The starting design is an antibody Fv set against a mostly helical face of osmotically-inducible protein Y from Betaproteobacteria. All complexes here are modeled, and the binding outcomes are predictions drawn from them rather than measurements.

Target: MNGSRTIKRYGAATALLACMSLGVLGGCASNDPRRSVAESVDDAAITAKVKAALVGDPELKASDINVETVQGVVQLSGFVSSAESVATAATVARTVKGVKSVRNDLRLK

Starting design: VH: QVQLQESGPGLVKPSETLSLTCTVSGFSISKNFWHWVRQAPGKGLEWLGVIRGSGFTDYNTPFTSRLTISVDTSKNQFSLKLSSVTAADTAVYYCARAKYSPIDHWGQGTLVTVSS VL: EIVLTQSPDFQSVTPKEKVTITCRASQSIQFLLHWYQQKPDQSPKLLIKHASSLASGIPSRFSGSGSGTDFTLTINSLEAEDAATYYCQQDNQYPFTFGQGTKLEIK

This is the structural model for those sequences.
Amino acid sequence: MNGSRTIKRYGAATALLACMSLGVLGGCASNDPRRSVAESVDDAAITAKVKAALVGDPELKASDINVETVQGVVQLSGFVSSAESVATAATVARTVKGVKSVRNDLRLK
Amino acid sequence: QVQLQESGPGLVKPSETLSLTCTVSGFSISKNFWHWVRQAPGKGLEWLGVIRGSGFTDYNTPFTSRLTISVDTSKNQFSLKLSSVTAADTAVYYCARAKYSPIDHWGQGTLVTVSS
Amino acid sequence: EIVLTQSPDFQSVTPKEKVTITCRASQSIQFLLHWYQQKPDQSPKLLIKHASSLASGIPSRFSGSGSGTDFTLTINSLEAEDAATYYCQQDNQYPFTFGQGTKLEIK
């Protein structure tokens, strides 16, 4: 839930402001920074949703798990208490829309 | 102990919809991941799709236009509908459960034959 | 889609011998590889989870190893009841996929 609030600020406000301030109205080239920002906002939304899904799962201690997303690839890192938690976190992350794959770098404490 | 039981017609005509139900006992269907897997006679296992509680679904690529998996929490059941079937859809169909990973409980399987 | 390729497809073995079955993934699946045993007219049964963890109630003669792309199921001292088809399966990403199966027969 806390990740959702952070990403809500990124996803909602930042995406709208970035698109508006980068001149979406004036047209964007395929390689310009505005497209990169839009992709980052999509990744930020995925990160927020993955964090929310992990926080909402009763079998996980989401505070021990860091989440980063690049072009739909979610990286999980940190230390968890069981091998089952390593697999569980990746399984939950994959349920989130937009996740293309999960790099599971979680380690056992 | 989790138990899963498939039910539905064993014979379906070509072009019609194959419909199966898995009844779950021992656990609430609103938790866990619930899968459908099939096996054509003499062939290997083929994953069809998954549903998590009443929300998330995902389907194997060849089935995205024909397959629907749904849940009925009041009956503790989840279901499979596969439209526009052909003889290639003749198989034993299994429902299965995973807490998260891996699939660790399987139904007994039910043979569905697609024949005119 | 991740393709799992098992080897061999078929093996006829003498009881008490060691059996090794391999599974190769087309890309890294880390340790999210599981092994199932399926006897004729039965549902699959989980043998090994997460590459190397023995499932509940499975005899210790079964073991698994590997990570990344190369995985092995080992049966130390094969018993007659181990005649079955064995499948590897990955849940690293959707769609989940199975290997094509390895059929073991007893001589």

HC and LC mark the binder's heavy and light chains, each numbered sequentially. HC F33, F56 and Y100 cover the target helix around T91 and T95, while HC R52 and K99 form salt bridges with target D57 and E59, respectively. The LC meets target E84, V86, A87, R94 and N104. Each step modifies the incumbent, the best design so far.

## Step 1: HC T57Y, LC Q30N

HC T57 has no stable target contact, and LC Q30 rests against target N104. Predicted affinity increases, making this variant the incumbent.

In a shifted pose, HC Y57 meets target R35 and S36, and LC N30 hydrogen-bonds to the backbone of target N104 and L106. LC F31 gains target L108, while LC K49 loses its salt bridge to target E84. Either change could explain the gain.

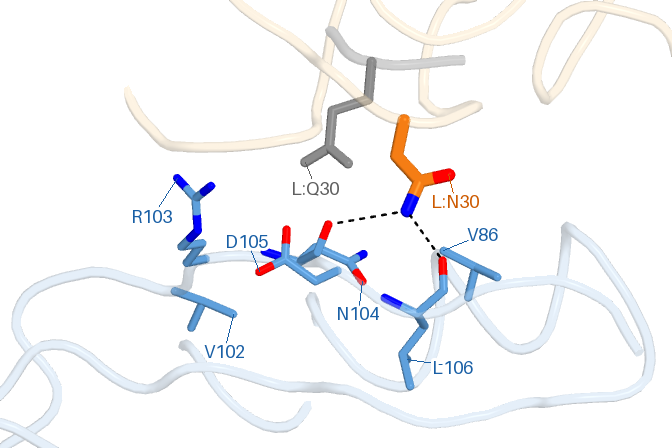
LC Q30N beside target N104 and L106, with the old side chain gray, the new one orange and target residues blue. Dashes in these pictures mark polar contacts in a single prediction; some don't hold up in repeat predictions, and the text doesn't count them.

## Step 2: HC Y59L

HC Y59 shares a backbone hydrogen bond with target R34. With leucine, predicted affinity decreases, so the incumbent stays. The bond survives and the leucine also leans on R34, leaving the loss unexplained by contacts.

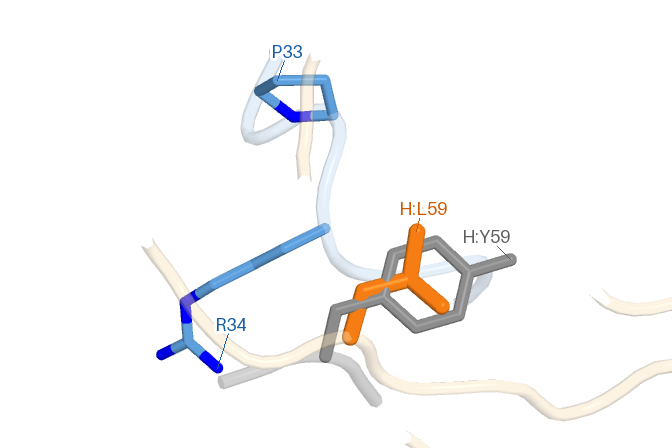
HC Y59L near target P33 and R34.

## Step 3: HC Y100Q, LC L32P

HC Y100, in CDR-H3, hydrogen-bonds to target D57 and lies against D57, E59, T88, T91 and V92. LC L32 touches target A87. Predicted affinity decreases sharply, and both changes are dropped.

No reliable pose emerges. Losing the broad aromatic surface could be responsible, as could proline distorting CDR-L1.

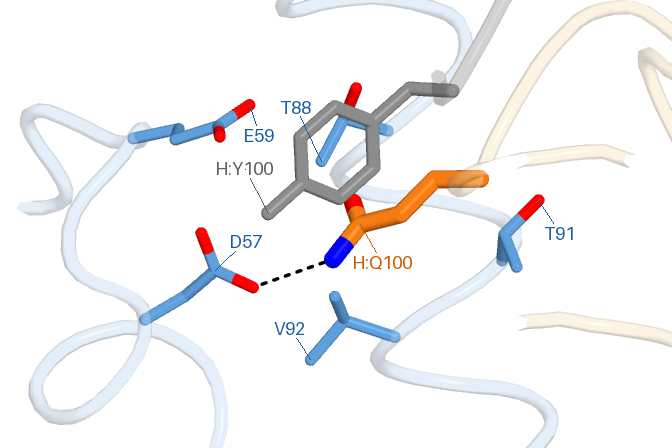
HC Y100Q with target D57, E59, T88, T91 and V92.

## Step 4: HC F33L, LC Q93N

HC F33 covers target T91 and T95, while LC Q93 grazes target R94. The pair decreases predicted affinity and is set aside.

The pose moves, leaving HC L33 just brushing target T91 and LC N93 skimming target R94 and V102. Leucine may cover the helix less fully than a flat ring does, though neither change is tested alone.

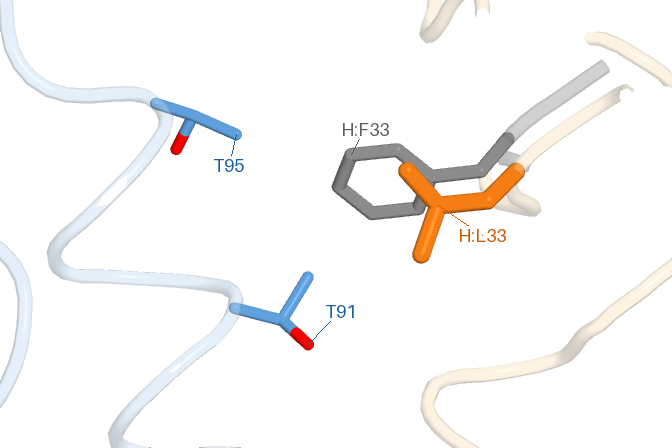
HC F33L beside target T91 and T95.

## Step 5: HC D58K

HC D58 forms salt bridges with target R34 and R35. Reversing its charge leaves predicted affinity about level, and the incumbent stands. The pose shifts and the lysine finds no lasting partner, which suggests those bridges contribute little overall.

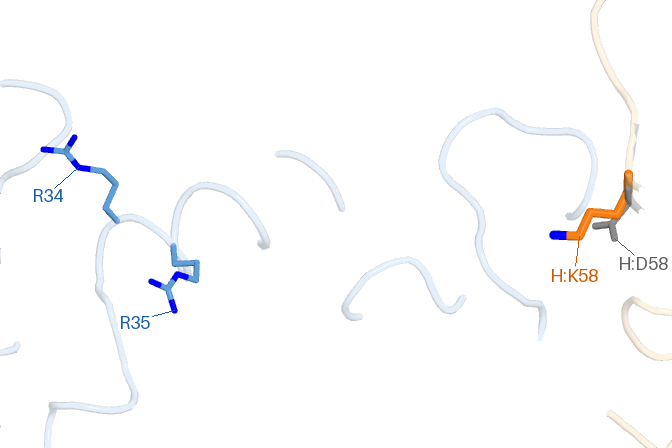
HC D58K with target R34 and R35.

## Step 6: LC N30E/Y94F

LC N30 hydrogen-bonds to the target backbone at N104 and L106, and LC Y94 lies against target R94. A large decrease in predicted affinity follows, so neither change is kept.

The pose is too uncertain to read. An acid may be unwelcome near backbone carbonyls, but the lost tyrosine hydroxyl could also matter.

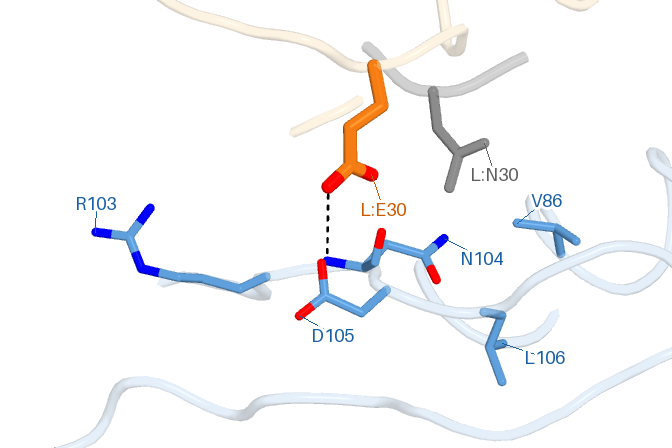
LC N30E near target N104, D105 and L106.

## Step 7: LC N30D

Here the amide bonding to the backbone of target N104 and L106 becomes an acid of nearly the same shape. Predicted affinity decreases steeply, and asparagine stays.

LC D30 holds no stable contact. As the pose shifts, LC F31 loses target L108 and LC H50 loses target A83 and E84, although HC R52 bridges to target D57. Aspartate cannot donate the amide's hydrogen bonds, and its charge may be repelled by nearby target D105.

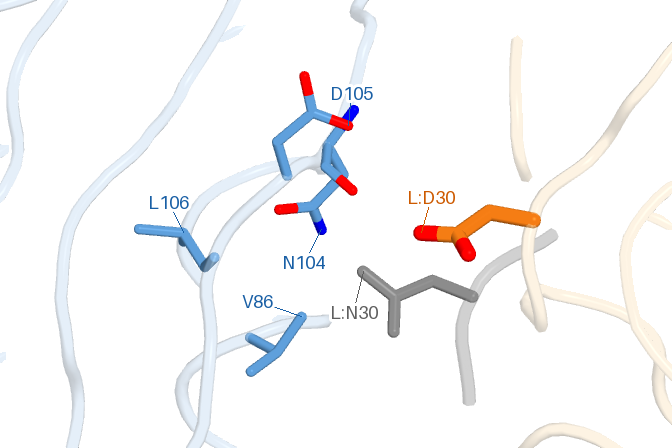
LC N30D beside target V86, N104, D105 and L106.

## Step 8: HC Y100Q

This change replaces only the tyrosine spanning target D57, E59, T88, T91 and V92. The result is a large decrease in predicted affinity, leaving the incumbent in place.

HC Q100 hydrogen-bonds to target T88 and touches E84 in a rearranged pose. CDR-H2 gains contacts, but HC F33 loses target T95 and LC H50 loses target A87. Glutamine apparently cannot span loop and helix as the ring does.

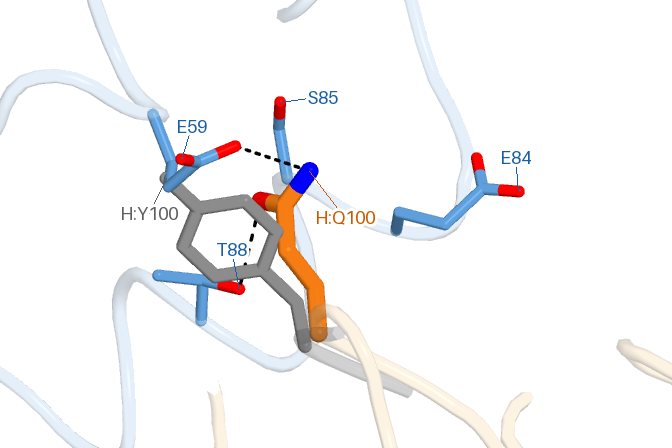
HC Y100Q with target E59, E84, S85 and T88, the old binder overlaid on the new pose.

## Step 9: HC F56W/Y100Q

HC F56 sits on target T95, while HC Y100 reaches from the helix to target D57. Predicted affinity decreases greatly, and the pair is discarded.

In the shifted pose, HC W56 contacts target K8, R94 and T95 and hydrogen-bonds to the R94 backbone. HC Q100 engages only target T88. The tryptophan's extra contacts seem unable to offset the missing tyrosine.

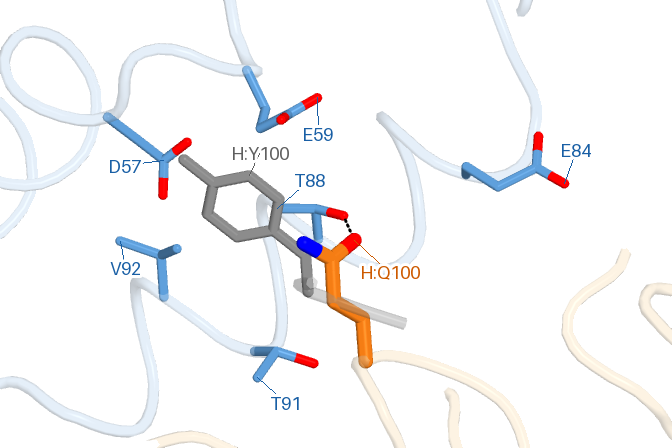
HC Y100Q among target D57, E59, E84, T88, T91 and V92.

## Step 10: LC N30Y

An aromatic ring replaces the small amide bonded to the backbone of target N104 and L106. This greatly decreases predicted affinity and is not carried forward.

LC Y30 rests on target N104 without those bonds, and the pose shifts, separating LC F31 from target L108 and LC H50 from target A83. The ring is probably too bulky here.

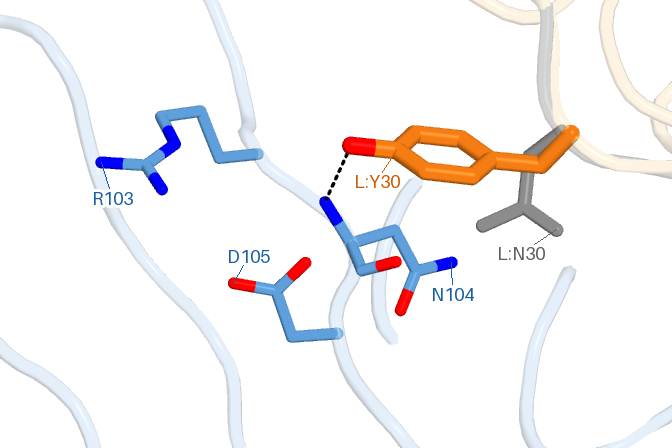
LC N30Y with target R103, N104 and D105, the old binder overlaid on the new pose.

## Step 11: HC R52K/D58H

In the incumbent, HC R52 only grazes target T95, and HC D58 pairs with target R34 and R35. Predicted affinity increases, and both changes join the incumbent.

Neither new residue holds a steady target contact, but HC F56 and LC F96 now press against target R94. The benefit may therefore be indirect, and it cannot be assigned to either change.

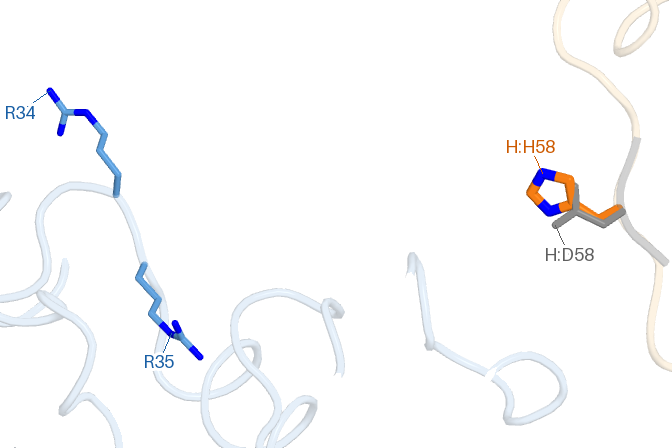
HC D58H near target R34 and R35.

## Step 12: HC F56W/Y100D

HC F56 covers target R94 and T95, and HC Y100 lies across target D57, E59 and the helix. Predicted affinity decreases sharply, so the incumbent holds.

There is no dependable pose. Aspartate removes the ring and would put negative charge beside two target acids, a plausible cause, though the tryptophan may contribute.

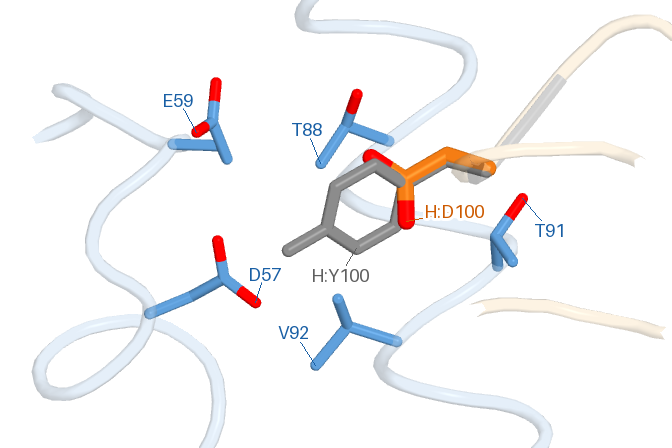
HC Y100D with target D57, E59, T88, T91 and V92, the variant overlaid on the earlier design's pose.

## Step 13: LC N30V

Valine replaces the asparagine that hydrogen-bonds to target N104 and L106. Predicted affinity is essentially unchanged, and the incumbent keeps asparagine.

The pose shifts and LC V30 merely brushes target N104. The hydrogen bonds thus look dispensable, and being small and uncharged may matter more.

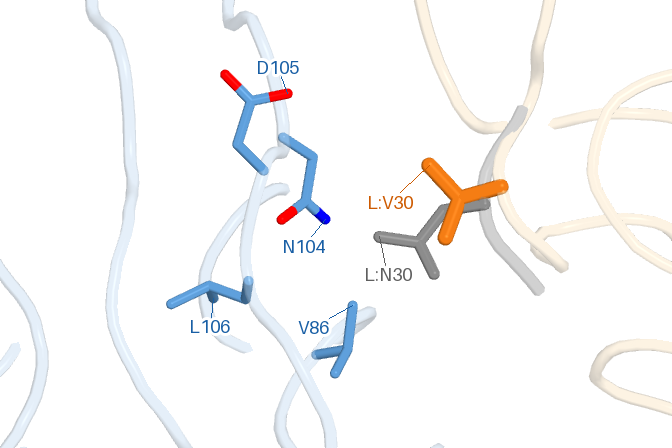
LC N30V beside target V86, N104, D105 and L106.

## Step 14: LC F31I

LC F31 contacts target A83, V86 and L108. Isoleucine increases predicted affinity and enters the incumbent.

It keeps target A83 and V86 while giving up L108. A compact, branched side chain may fit this small hydrophobic patch better, though the contacts alone do not explain the gain.

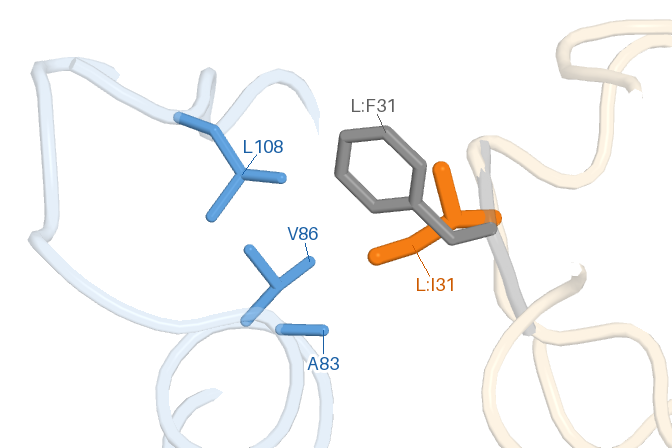
LC F31I with target A83, V86 and L108.

## Step 15: HC Y100S, LC F96W

HC Y100 links target D57 and E59 to the helix, and LC F96 touches target R94. Together the changes decrease predicted affinity, and neither is retained.

HC S100 hydrogen-bonds to target T88 and touches T91, while LC W96 stays on target R94. HC K99 no longer lies against target E59, and LC D91 loses its backbone hydrogen bond to target R94. Serine's short reach is a likely cause, but it is not tested alone.

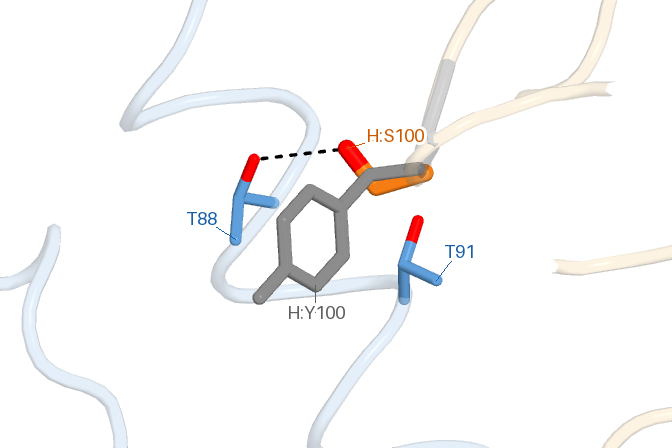
HC Y100S with target T88 and T91, the old binder overlaid on the new pose.

## Step 16: LC N30Q/D91E

LC N30 bonds to the backbone of target N104 and L106, and LC D91 makes a backbone hydrogen bond to target R94. With both side chains one carbon longer, predicted affinity decreases, and the incumbent remains.

Those bonds all persist, but LC F96 loses target R94. Extra length at either position may disturb the local fit.

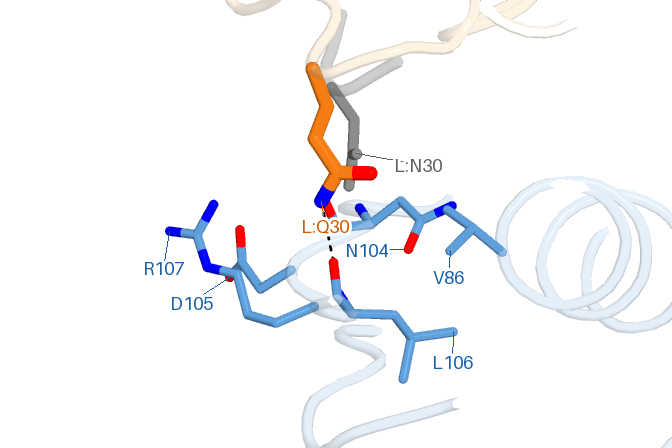
LC N30Q near target N104, D105, L106 and R107.

## The final design and what the target wants

The best design carries HC R52K/T57Y/D58H and LC Q30N/F31I. Its predicted affinity is far above that of the start, and its interface is modeled with confidence.

Final design: VH: QVQLQESGPGLVKPSETLSLTCTVSGFSISKNFWHWVRQAPGKGLEWLGVIKGSGFYHYNTPFTSRLTISVDTSKNQFSLKLSSVTAADTAVYYCARAKYSPIDHWGQGTLVTVSS VL: EIVLTQSPDFQSVTPKEKVTITCRASQSINILLHWYQQKPDQSPKLLIKHASSLASGIPSRFSGSGSGTDFTLTINSLEAEDAATYYCQQDNQYPFTFGQGTKLEIK

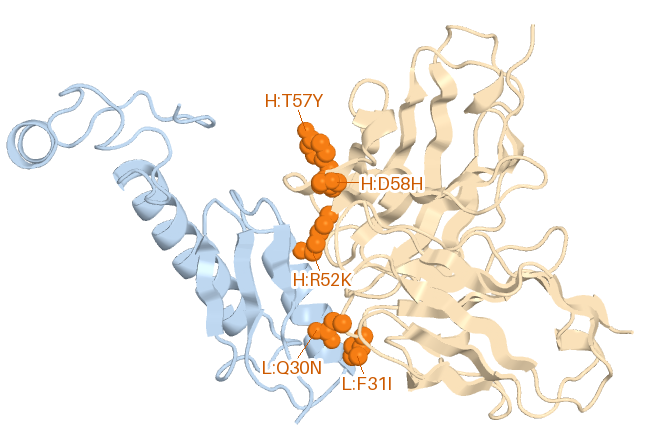
The whole final complex, with the target pale blue, the binder pale orange and side chains that differ from the start as orange spheres.

The predictions favor tyrosine at HC 100, reaching from target T88, T91 and V92 to the acidic loop at D57 and E59. Every variant with glutamine, aspartate or serine there fares worse. Further along the helix, the favored design covers target T91, R94 and T95 with the aromatic rings of HC F33 and F56 and LC Y94 and F96, although none is tested individually. HC K99 pairs with target E59, and LC D91 and N92 add backbone hydrogen bonds to target R94.

At LC 30, the predictions favor a small neutral residue, asparagine or valine, and disfavor an acid or a bulky ring. They prefer isoleucine to phenylalanine at LC 31, against target A83 and V86, with LC L32 and H50 covering target A87 alongside. Salt bridges from HC 58 to target R34 and R35 appear unnecessary.